Shaping a minibinder against a Mucor DUF3074 protein

The starting design was an 87-residue minibinder with three helices, modelled against a DUF3074 domain-containing protein from Mucor. None of these binders was made or tested, so all structures and binding effects are predictions.

Target sequence: MTPISQAQLQDPSKASSIVESIFEKGYQLIKESRNWTLKYTNDNILTRYIKLPKDSHKYYQRCSLHKDVTYDQLRELLFVNHTMNQPKYTNLLEEAVFLSKLTAESEIYWLGFQTPILSYSREFIQLIATRETGRRFMVVSQPVDYPNMKPRKGYVRGKYQSWESVEELEDGTVEWICISQGSGGGYVPGFIADYYVGRDLHQNVLGVLKTIQQDNIKEK

Starting binder: GLDDDSDSDFGLNLDNYNFFSIFLLDPYFTEYFPDGPFPPNPRVIRQLIRLLEFILDDDDDDDVDDDEREEVRRLIRELERALRRLR

In silico complex, binder last:
Amino acid sequence: MTPISQAQLQDPSKASSIVESIFEKGYQLIKESRNWTLKYTNDNILTRYIKLPKDSHKYYQRCSLHKDVTYDQLRELLFVNHTMNQPKYTNLLEEAVFLSKLTAESEIYWLGFQTPILSYSREFIQLIATRETGRRFMVVSQPVDYPNMKPRKGYVRGKYQSWESVEELEDGTVEWICISQGSGGGYVPGFIADYYVGRDLHQNVLGVLKTIQQDNIKEK
Amino acid sequence: GLDDDSDSDFGLNLDNYNFFSIFLLDPYFTEYFPDGPFPPNPRVIRQLIRLLEFILDDDDDDDVDDDEREEVRRLIRELERALRRLR
């Protein structure tokens, strides 16, 4: 994956076209990913993958269906004020710093992940965009090359891209899909990182469901 | 709280593994190669060896090929060598 350059984003019409192409790719990947290789089923949460010949990292798809959680509950955590709410449910994400607004639906953020004390922390500079149409929303994230902001001391700058989709189906079941590909940088071989990322993706669903369950108890 | 959820085969709490937990491996690659910034820790080296061995023991994972498995074996040998140098 190649980061988006700042030069590509300085022209508003180019920025809008780039954001539109990111959403279009997301819809296509979600459709194609249903046929990717199924690798894990944990707690009825499916993990699929594909390794494209041109890429150094796998694409992962995580897919789950929910009857006991509503579209609006997931929307409140995953869509509304997405990036500033991410630390509530994204493990190790300590800091999200707004950098600039690009379009009505897209912004650039610096994200700081504090890793365990014996490792370098990770940072990411990401274009993040959100879009809702009816009872479906998508959150997309793409790496941005941002040379005017040097890596923070004690951090390694990584890259990732993701497309997260939540849709209420006709029967009221909520489908939740995340497509991701990432590199943390540093010295860990890519295939080793991919192996462990794939094994852990389902935990993100379990963490969010637990948060919703705890919120429901508190509101009663 | 619930007790004992911290017990795992790796000596690490696997319930906290996610996309970013793999970075636990990063300092050990830098520490066992000449440019590493952190002092070696035998306990963490042993945990890293166990994590790498888990990849080799996964017989059903056909997306890690023979060349990649040999690279994992090489890394385990380097870590075992690093342990011997520590005592």
């Amino acid at each position: 994956m190649t980061p988006i350059s700042q030069a590509q984003l300085q022209d508003p019409s180019k920025a809008s076209s780039i954001v539109e192409s990111i959403f279009e790719k997301g819809y296509q990947l979600i459709k194609e990913s249903r046929n990717w290789t199924l690798k894990y089923t944990n707690d009825n949460i499916l993990t699929r993958y594909i390794k494209l010949p041109k890429d150094s990292h796998k694409y992962y798809q995580r897919c789950s269906l929910h009857k006991d959680v509503t579209y609006d509950q997931l929307r409140e955590l995953l869509f509304v004020n997405h990036t500033m709410n991410q630390p509530k449910y994204t493990n190790l994400l300590e800091e999200a710093v707004f950098l600039s607004k690009l379009t009505a639906e897209s912004e650039i953020y610096w994200l700081g992940f504090q890793t365990p004390i014996l490792s370098y922390s990770r940072e990411f500079i990401q274009l993040i965009a959100t879009r809702e149409t009816g009872r479906r929303f998508m959150v997309v994230s793409q790496p941005v090359d941002y040379p005017n902001m040097k890596p923070r001391k004690g951090y390694v700058r990584g890259k990732y891209q993701s497309w997260e989709s939540v849709e209420e189906l006709e029967d009221g079941t909520v489908e939740w899909i995340c497509i991701s590909q990432g590199s943390g940088g540093g010295y860990v071989p890519g295939f080793i990182a991919d192996y462990y990322v794939g094994r852990d993706l389902h935990q993100n669903v379990l963490g969010v469901l637990k948060t919703i369950q705890q919120d429901n108890i508190k509101e009663k | 709280g619930l007790d004992d959820d911290s017990d795992s085969d790796f000596g690490l709490n696997l319930d906290n593994y996610n996309f970013f937990s793999i970075f636990l491996l990063d300092p050990y690659f830098t520490e066992y190669f000449p440019d590493g910034p952190f002092p070696p820790n035998p306990r963490v080296i042993r945990q890293l060896i166990r994590l790498l061995e888990f990849i080799l023991d996964d017989d059903d994972d056909d997306d890690v090929d023979d060349d990649e498995r040999e690279e994992v074996r090489r890394l385990i040998r380097e870590l075992e060598r690093a342990l011997r140098r520590l005592r």

The binder's first helix laid hydrophobic side chains across the target, while its Asp26 paired with target Arg122. The second and third helices leaned on a target helix bearing Phe191, Ile192, Tyr195 and Tyr196, and the acidic loop between them reached target Lys39 and Lys58. Each trial made one or two swaps in the current lead, the best binder so far, beginning with this design.

Trial 1. P27H+F54L changed a first-helix proline resting on target Leu118 and Ser119, and a second-helix phenylalanine lying against target Tyr195 and Arg199. Carrying both swaps, the binder was predicted to bind more weakly than the current lead. The binder shifted, its His27 hydrogen-bonding to target Ser119 but leaving Leu118, while its Leu54 only grazed the target. Lost packing may have outweighed the new bond, though neither swap was isolated.

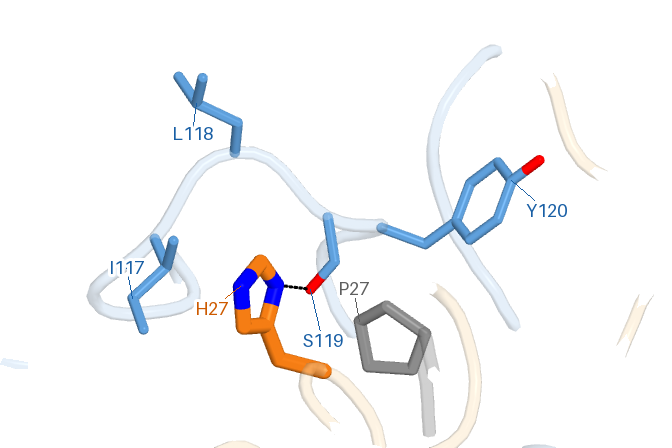
P27H beside target Leu118, Ser119 and Tyr120, with the old side chain gray, the new one orange and target residues blue. Here and below, any dashes link polar atoms that lie close in one sampled model; the text goes by what most predictions agree on, which may be fewer bonds.

Trial 2. L51F enlarged a second-helix leucine that touched target Tyr196 and hydrogen-bonded to it through the backbone. On this prediction, the swap would make binding weaker. Phe51 kept both interactions, but binder Asp26 lost its hydrogen bond to the backbone of target Tyr187, and binder Thr30 moved from that tyrosine to target Tyr120. The rigid ring may have disturbed the fit some distance away.

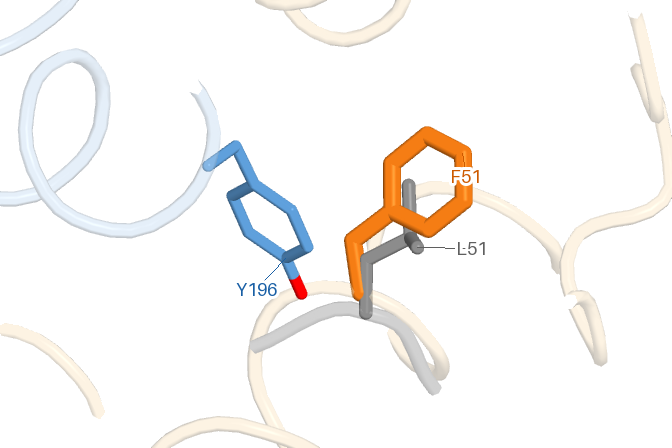
L51F beside target Tyr196.

Trial 3. D58T+D63V removed two charges from the acidic loop. Binder Asp58 had a hydrogen bond to target Tyr195 and a salt bridge to Arg199, while binder Asp63 paired with target Lys39 and Lys58. The computed consequence was that binding worsened greatly. The variant could not be placed reliably, leaving its contacts unknown. This basic patch probably needed at least one of the two carboxylates.

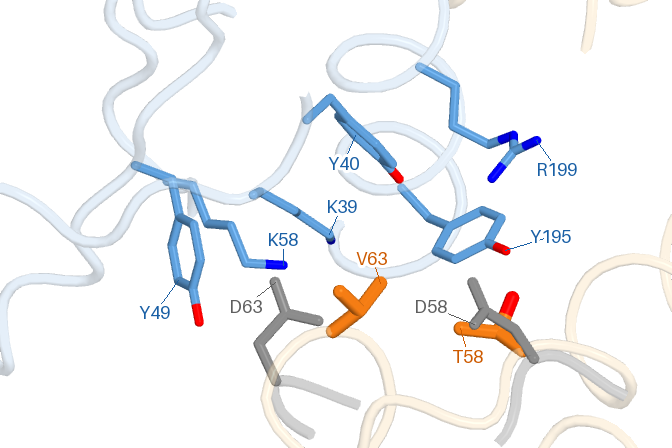
D58T+D63V laid onto the earlier pose, near target Lys39, Lys58, Tyr195 and Arg199.

Trial 4. D26S+D58N neutralized binder Asp58 again, along with Asp26, which paired with target Arg122 and hydrogen-bonded to the backbone of target Tyr187. With these swaps, the modelled interaction was far weaker than that of the current lead. Again, no dependable binding arrangement emerged. Serine and asparagine can form hydrogen bonds but not salt bridges, so lost charge was a plausible cause, although the cost could not be divided between the sites.

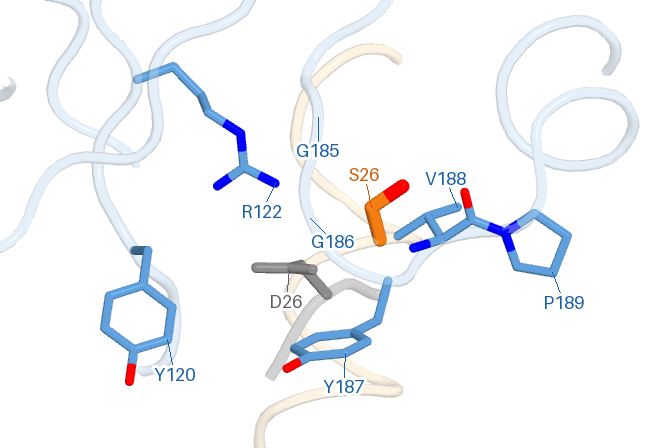
D26S laid onto the earlier pose, near target Arg122, Tyr187 and Val188.

Trial 5. L24A+L51M altered a first-helix leucine touching target Pro116 and the leucine beside target Tyr196. By prediction, the pair would leave binding about the same, and it was not kept. Both new residues preserved those contacts, though binder Asp58 lost its salt bridge to target Arg199. Flexible methionine may have fitted position 51 more easily than phenylalanine had.

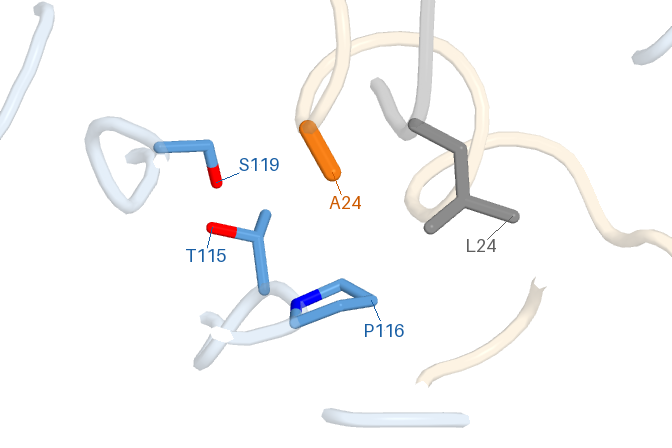
L24A beside target Thr115, Pro116 and Ser119.

Trial 6. F20N+E68R replaced a first-helix ring lying on target Phe113 and Phe124, and a third-helix glutamate against target Phe191. Predicted binding held, and the current lead stayed. Binder Asn20 had no lasting contact, while Arg68 remained on target Phe191, close to the like charge of target Lys51. The binder shifted and its loop changed partners, Asp61 pairing with target Lys58 and Asp63 with target Lys51, which may have offset the losses.

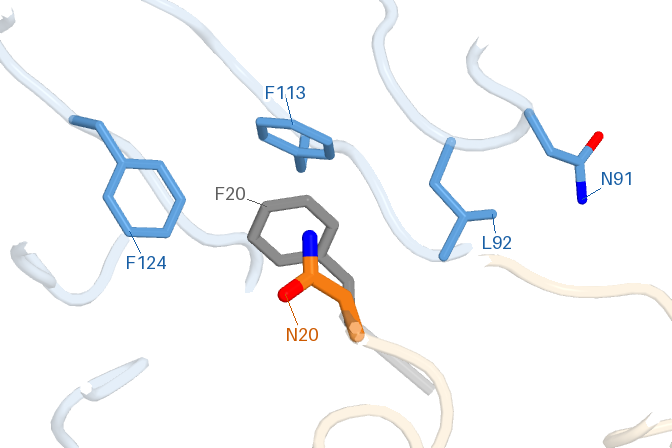
F20N near target Leu92, Phe113 and Phe124.

Trial 7. L24V+D58E shortened the leucine on target Pro116 and lengthened the aspartate that engaged target Tyr195 and Arg199. The resulting binder was expected to bind more weakly than the current lead. In a shifted pose, Val24 only brushed target Ser119, Glu58 scarcely touched target Tyr195, and binder Asp26 lost its bond to target Tyr187. Charge alone may not suffice at position 58, but valine, whose branching next to the backbone suits helices poorly, could also have been responsible.

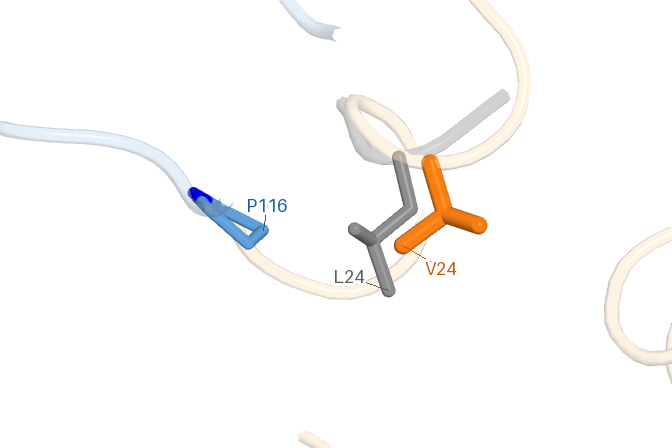
L24V beside target Pro116.

Trial 8. L24I+V64L changed the same leucine on target Pro116, together with a loop valine touching target Phe191. In the model, binding worsened. Ile24 moved to target Leu92 and Leu64 stayed on target Phe191, while the binder shifted and its Asp63 lost packing against target Tyr49 and Lys58. Both swaps preserved hydrophobic character, which suggested that shape mattered at one or both sites.

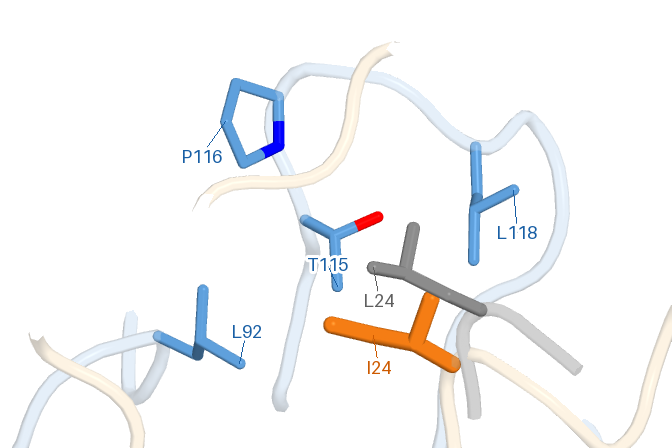
L24I near target Leu92, Pro116 and Leu118.

Trial 9. Y17R+F29L replaced two first-helix rings, Tyr17 against target Asp200 and Phe29 against target Tyr187, Val188 and Pro189. On this prediction, the swaps would make binding stronger, and the variant became the current lead. Arg17 made no steady contact, and Leu29 touched only target Tyr187. The binder settled differently, but these sparser contacts did not explain the gain, and neither swap could be credited alone.

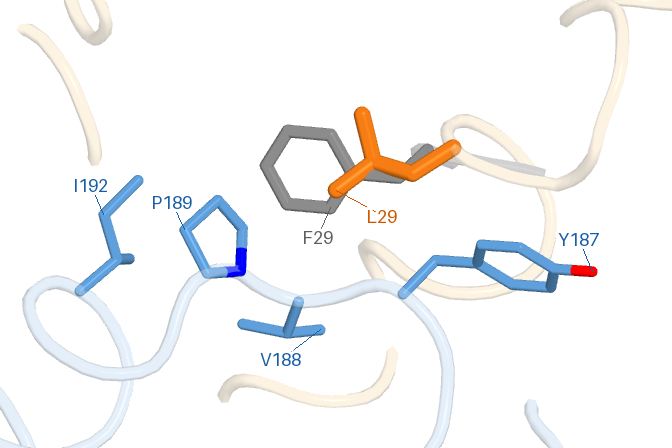
F29L beside target Tyr187, Val188 and Pro189.

Trial 10. N18Q+D61A lengthened a first-helix asparagine with no regular partner and removed a loop carboxylate paired with target Lys39. Carrying these swaps, the binder roughly matched the current lead in predicted strength and was set aside. Gln18 reached target Tyr196, while Ala61 made little contact. Binder Asp60 and Asp62 now engaged target Lys39, suggesting that neighbors in the loop could cover for the missing acid.

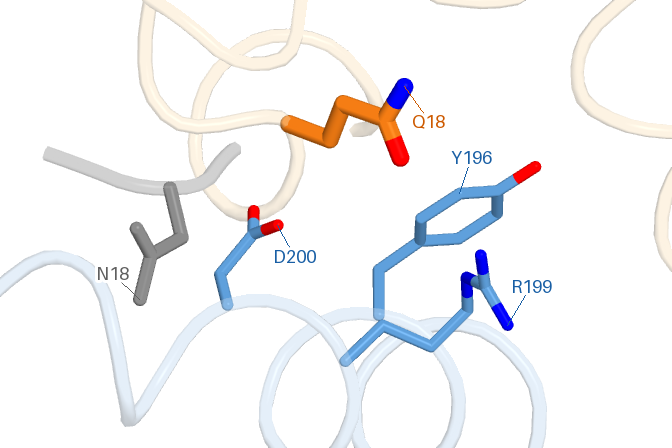
N18Q near target Tyr196, Arg199 and Asp200, with the old binder laid onto the new pose.

Trial 11. F54D put a small acid in place of the ring lying against target Tyr195 and Arg199. Computed binding improved, and the swap joined the current lead. Asp54 itself hardly touched the target, but binder Asp58 gained a salt bridge to target Lys39, and new hydrogen bonds linked binder Asp26 and Asp63 to target Val188 and Lys51, respectively. Negative charge near target Arg199, which leucine had not offered in trial 1, may have helped the binder settle.

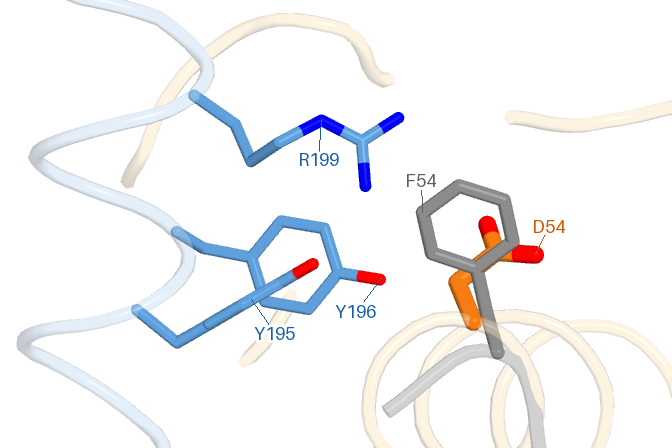
F54D beside target Tyr195, Tyr196 and Arg199.

Trial 12. I22V+F38M changed a first-helix isoleucine seated on target Ile192, Ala193 and Tyr196, and a loop phenylalanine covering target Leu118, Ser119 and Tyr120. The prediction left binding essentially unchanged, so neither swap was kept. Val22 retained only target Tyr196, and Met38 had no stable contact. Either the lost packing contributed little, or a new salt bridge from binder Asp54 to target Arg199 compensated.

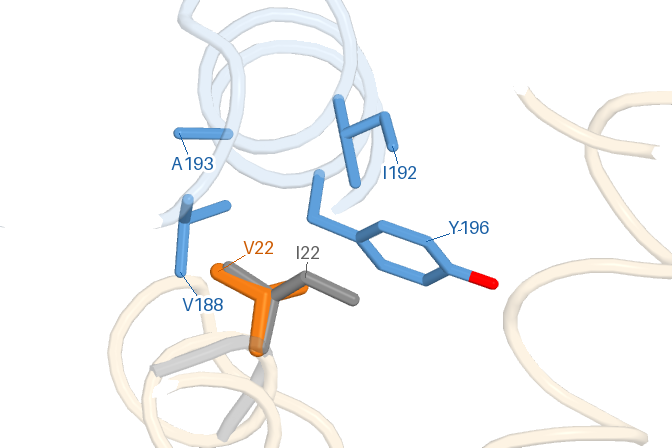
I22V near target Ile192, Ala193 and Tyr196.

Trial 13. N41F+V64I enlarged two loop residues, Asn41 on target Leu118 and Val64 on target Phe191 and Tyr195. With this pair, the modelled interaction was weaker than that of the current lead. Phe41 stayed on target Leu118, but Ile64 lost target Tyr195. Target Lys39 gave up binder Asp58 and Asp60 for Asp61. Together with trial 8, this hinted that extra bulk at position 64 disturbed the acidic loop, though both trials included another swap.

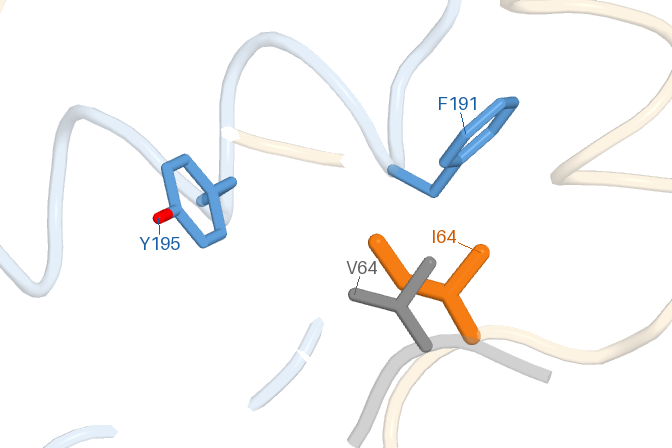
V64I beside target Phe191 and Tyr195.

Trial 14. E68D shortened the glutamate that touched target Phe191 and, in the current lead, paired with target Lys51. On this prediction, the swap would weaken binding. Asp68 kept the packing but lost the salt bridge, and binder Asp58 parted from target Lys39. The shorter acid probably lacked the reach. Arginine had been tolerated here in trial 6, but alongside another swap and before this bridge had formed.

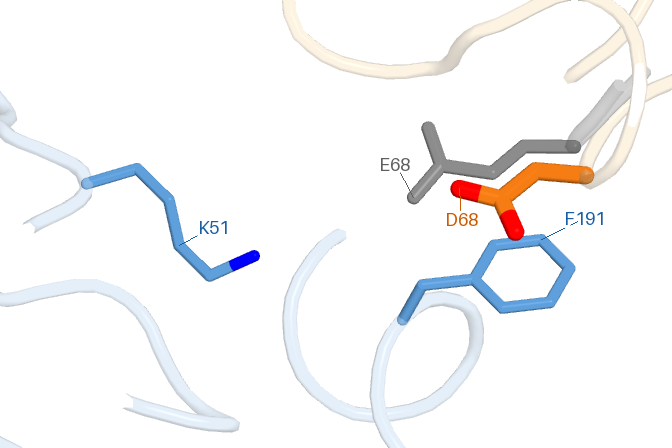
E68D near target Lys51 and Phe191.

Trial 15. F38L removed the loop ring that covered target Leu118, Ser119 and Tyr120. Binding held in the model, and the current lead was retained. The pose shifted, and Leu38 only skimmed target Leu118. As in trial 12, the ring appeared dispensable: a side chain can touch a broad surface yet add little to predicted affinity.

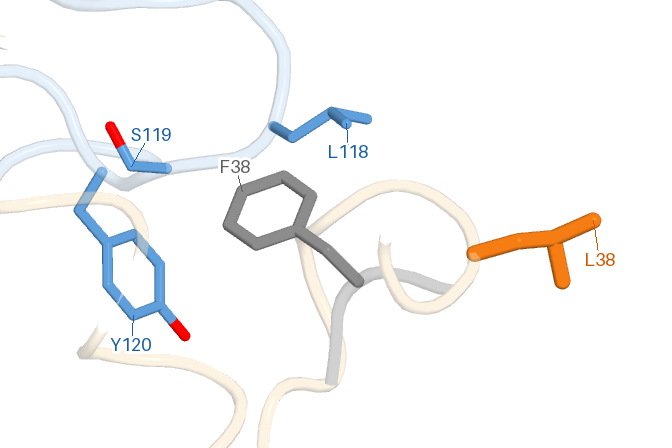
F38L beside target Leu118, Ser119 and Tyr120.

Trial 16. F23M+F33W changed a first-helix phenylalanine against target Arg122, Gly184 and Val188, and a loop phenylalanine with no steady target contact. Carrying both, the binder was predicted to bind more strongly and became the current lead. Met23 touched target Val188 and made a backbone hydrogen bond to target Ser119, while binder Asp26 and Pro27 gained packing on those same residues, respectively. Trp33 found no lasting partner. Methionine may have let the helix seat more closely, but an indirect effect of tryptophan could not be excluded.

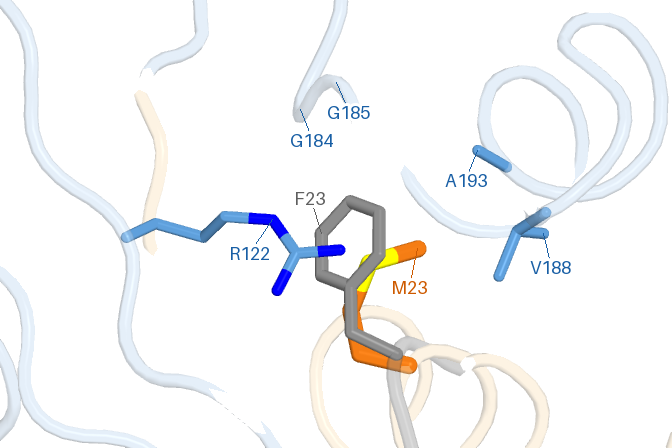
F23M near target Arg122, Gly184 and Val188.

Trial 17. D15K reversed the charge of a loop residue that lightly touched target Asn91. By prediction, the swap would make no appreciable difference to binding, and it was not adopted. Lys15 made no persistent contact, so this position probably lay too far toward the edge for its charge to matter.

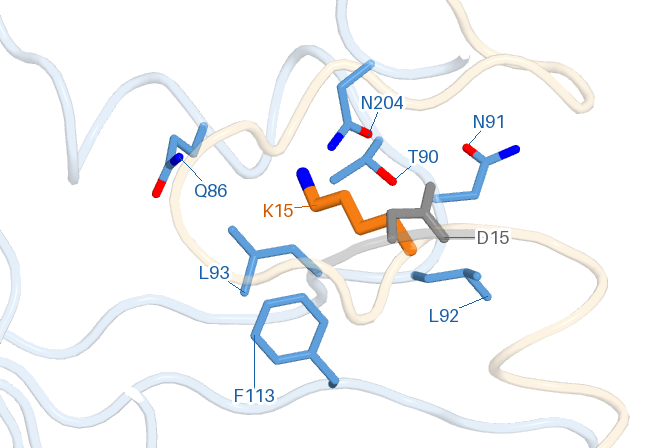
D15K near target Thr90, Asn91 and Leu92.

The best design overall came from trial 16 and carried Y17R+F23M+F29L+F33W+F54D. It was predicted to bind far better than the starting design, with a confidently modelled interface.

Final binder: GLDDDSDSDFGLNLDNRNFFSIMLLDPYLTEYWPDGPFPPNPRVIRQLIRLLEDILDDDDDDDVDDDEREEVRRLIRELERALRRLR

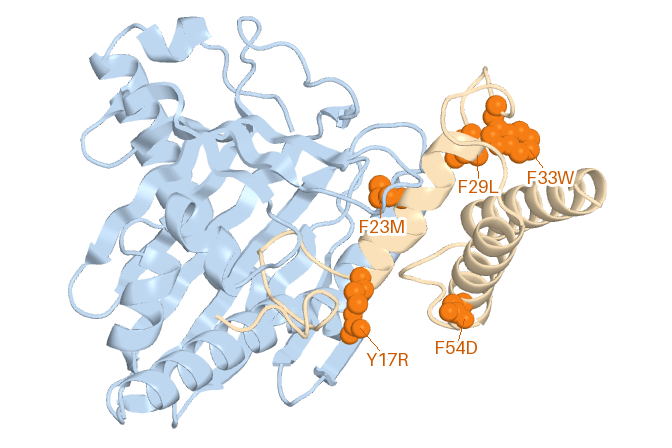
The final complex, with the target pale blue, the binder pale orange and the side chains that differ from the start as orange spheres.

The predictions favored a hydrophobic face supported by well-placed acids. Binder Phe19, Ile22, Leu51, Leu52, Ile55, Val64 and Val72 covered the target helix from Phe191 to Val197, while binder Leu24 and Pro27 met the target loop from Pro116 to Tyr120. Binder Asp26 engaged target Arg122 and the backbone of Tyr187 and Val188. Among the other acids, Asp58 reached target Lys39 and Tyr195, Asp63 reached target Lys39 and Lys58, and position 68 appeared to need glutamate's length to pair with target Lys51. Aspartate was favored over phenylalanine at binder position 54, while Arg17 with Leu29, and Met23 with Trp33, were supported only as pairs.

The predictions disfavored phenylalanine at binder position 51 and aspartate at 68. On the evidence of paired swaps, they also argued against valine or isoleucine at 24, histidine at 27, added bulk at 64 and, most strongly, neutralizing Asp58 together with Asp26 or Asp63. Positions 15 and 38 were more forgiving. Overall, the favored binders kept their key carboxylates within reach of the target's basic residues and did not depend on filling the interface with large aromatic rings.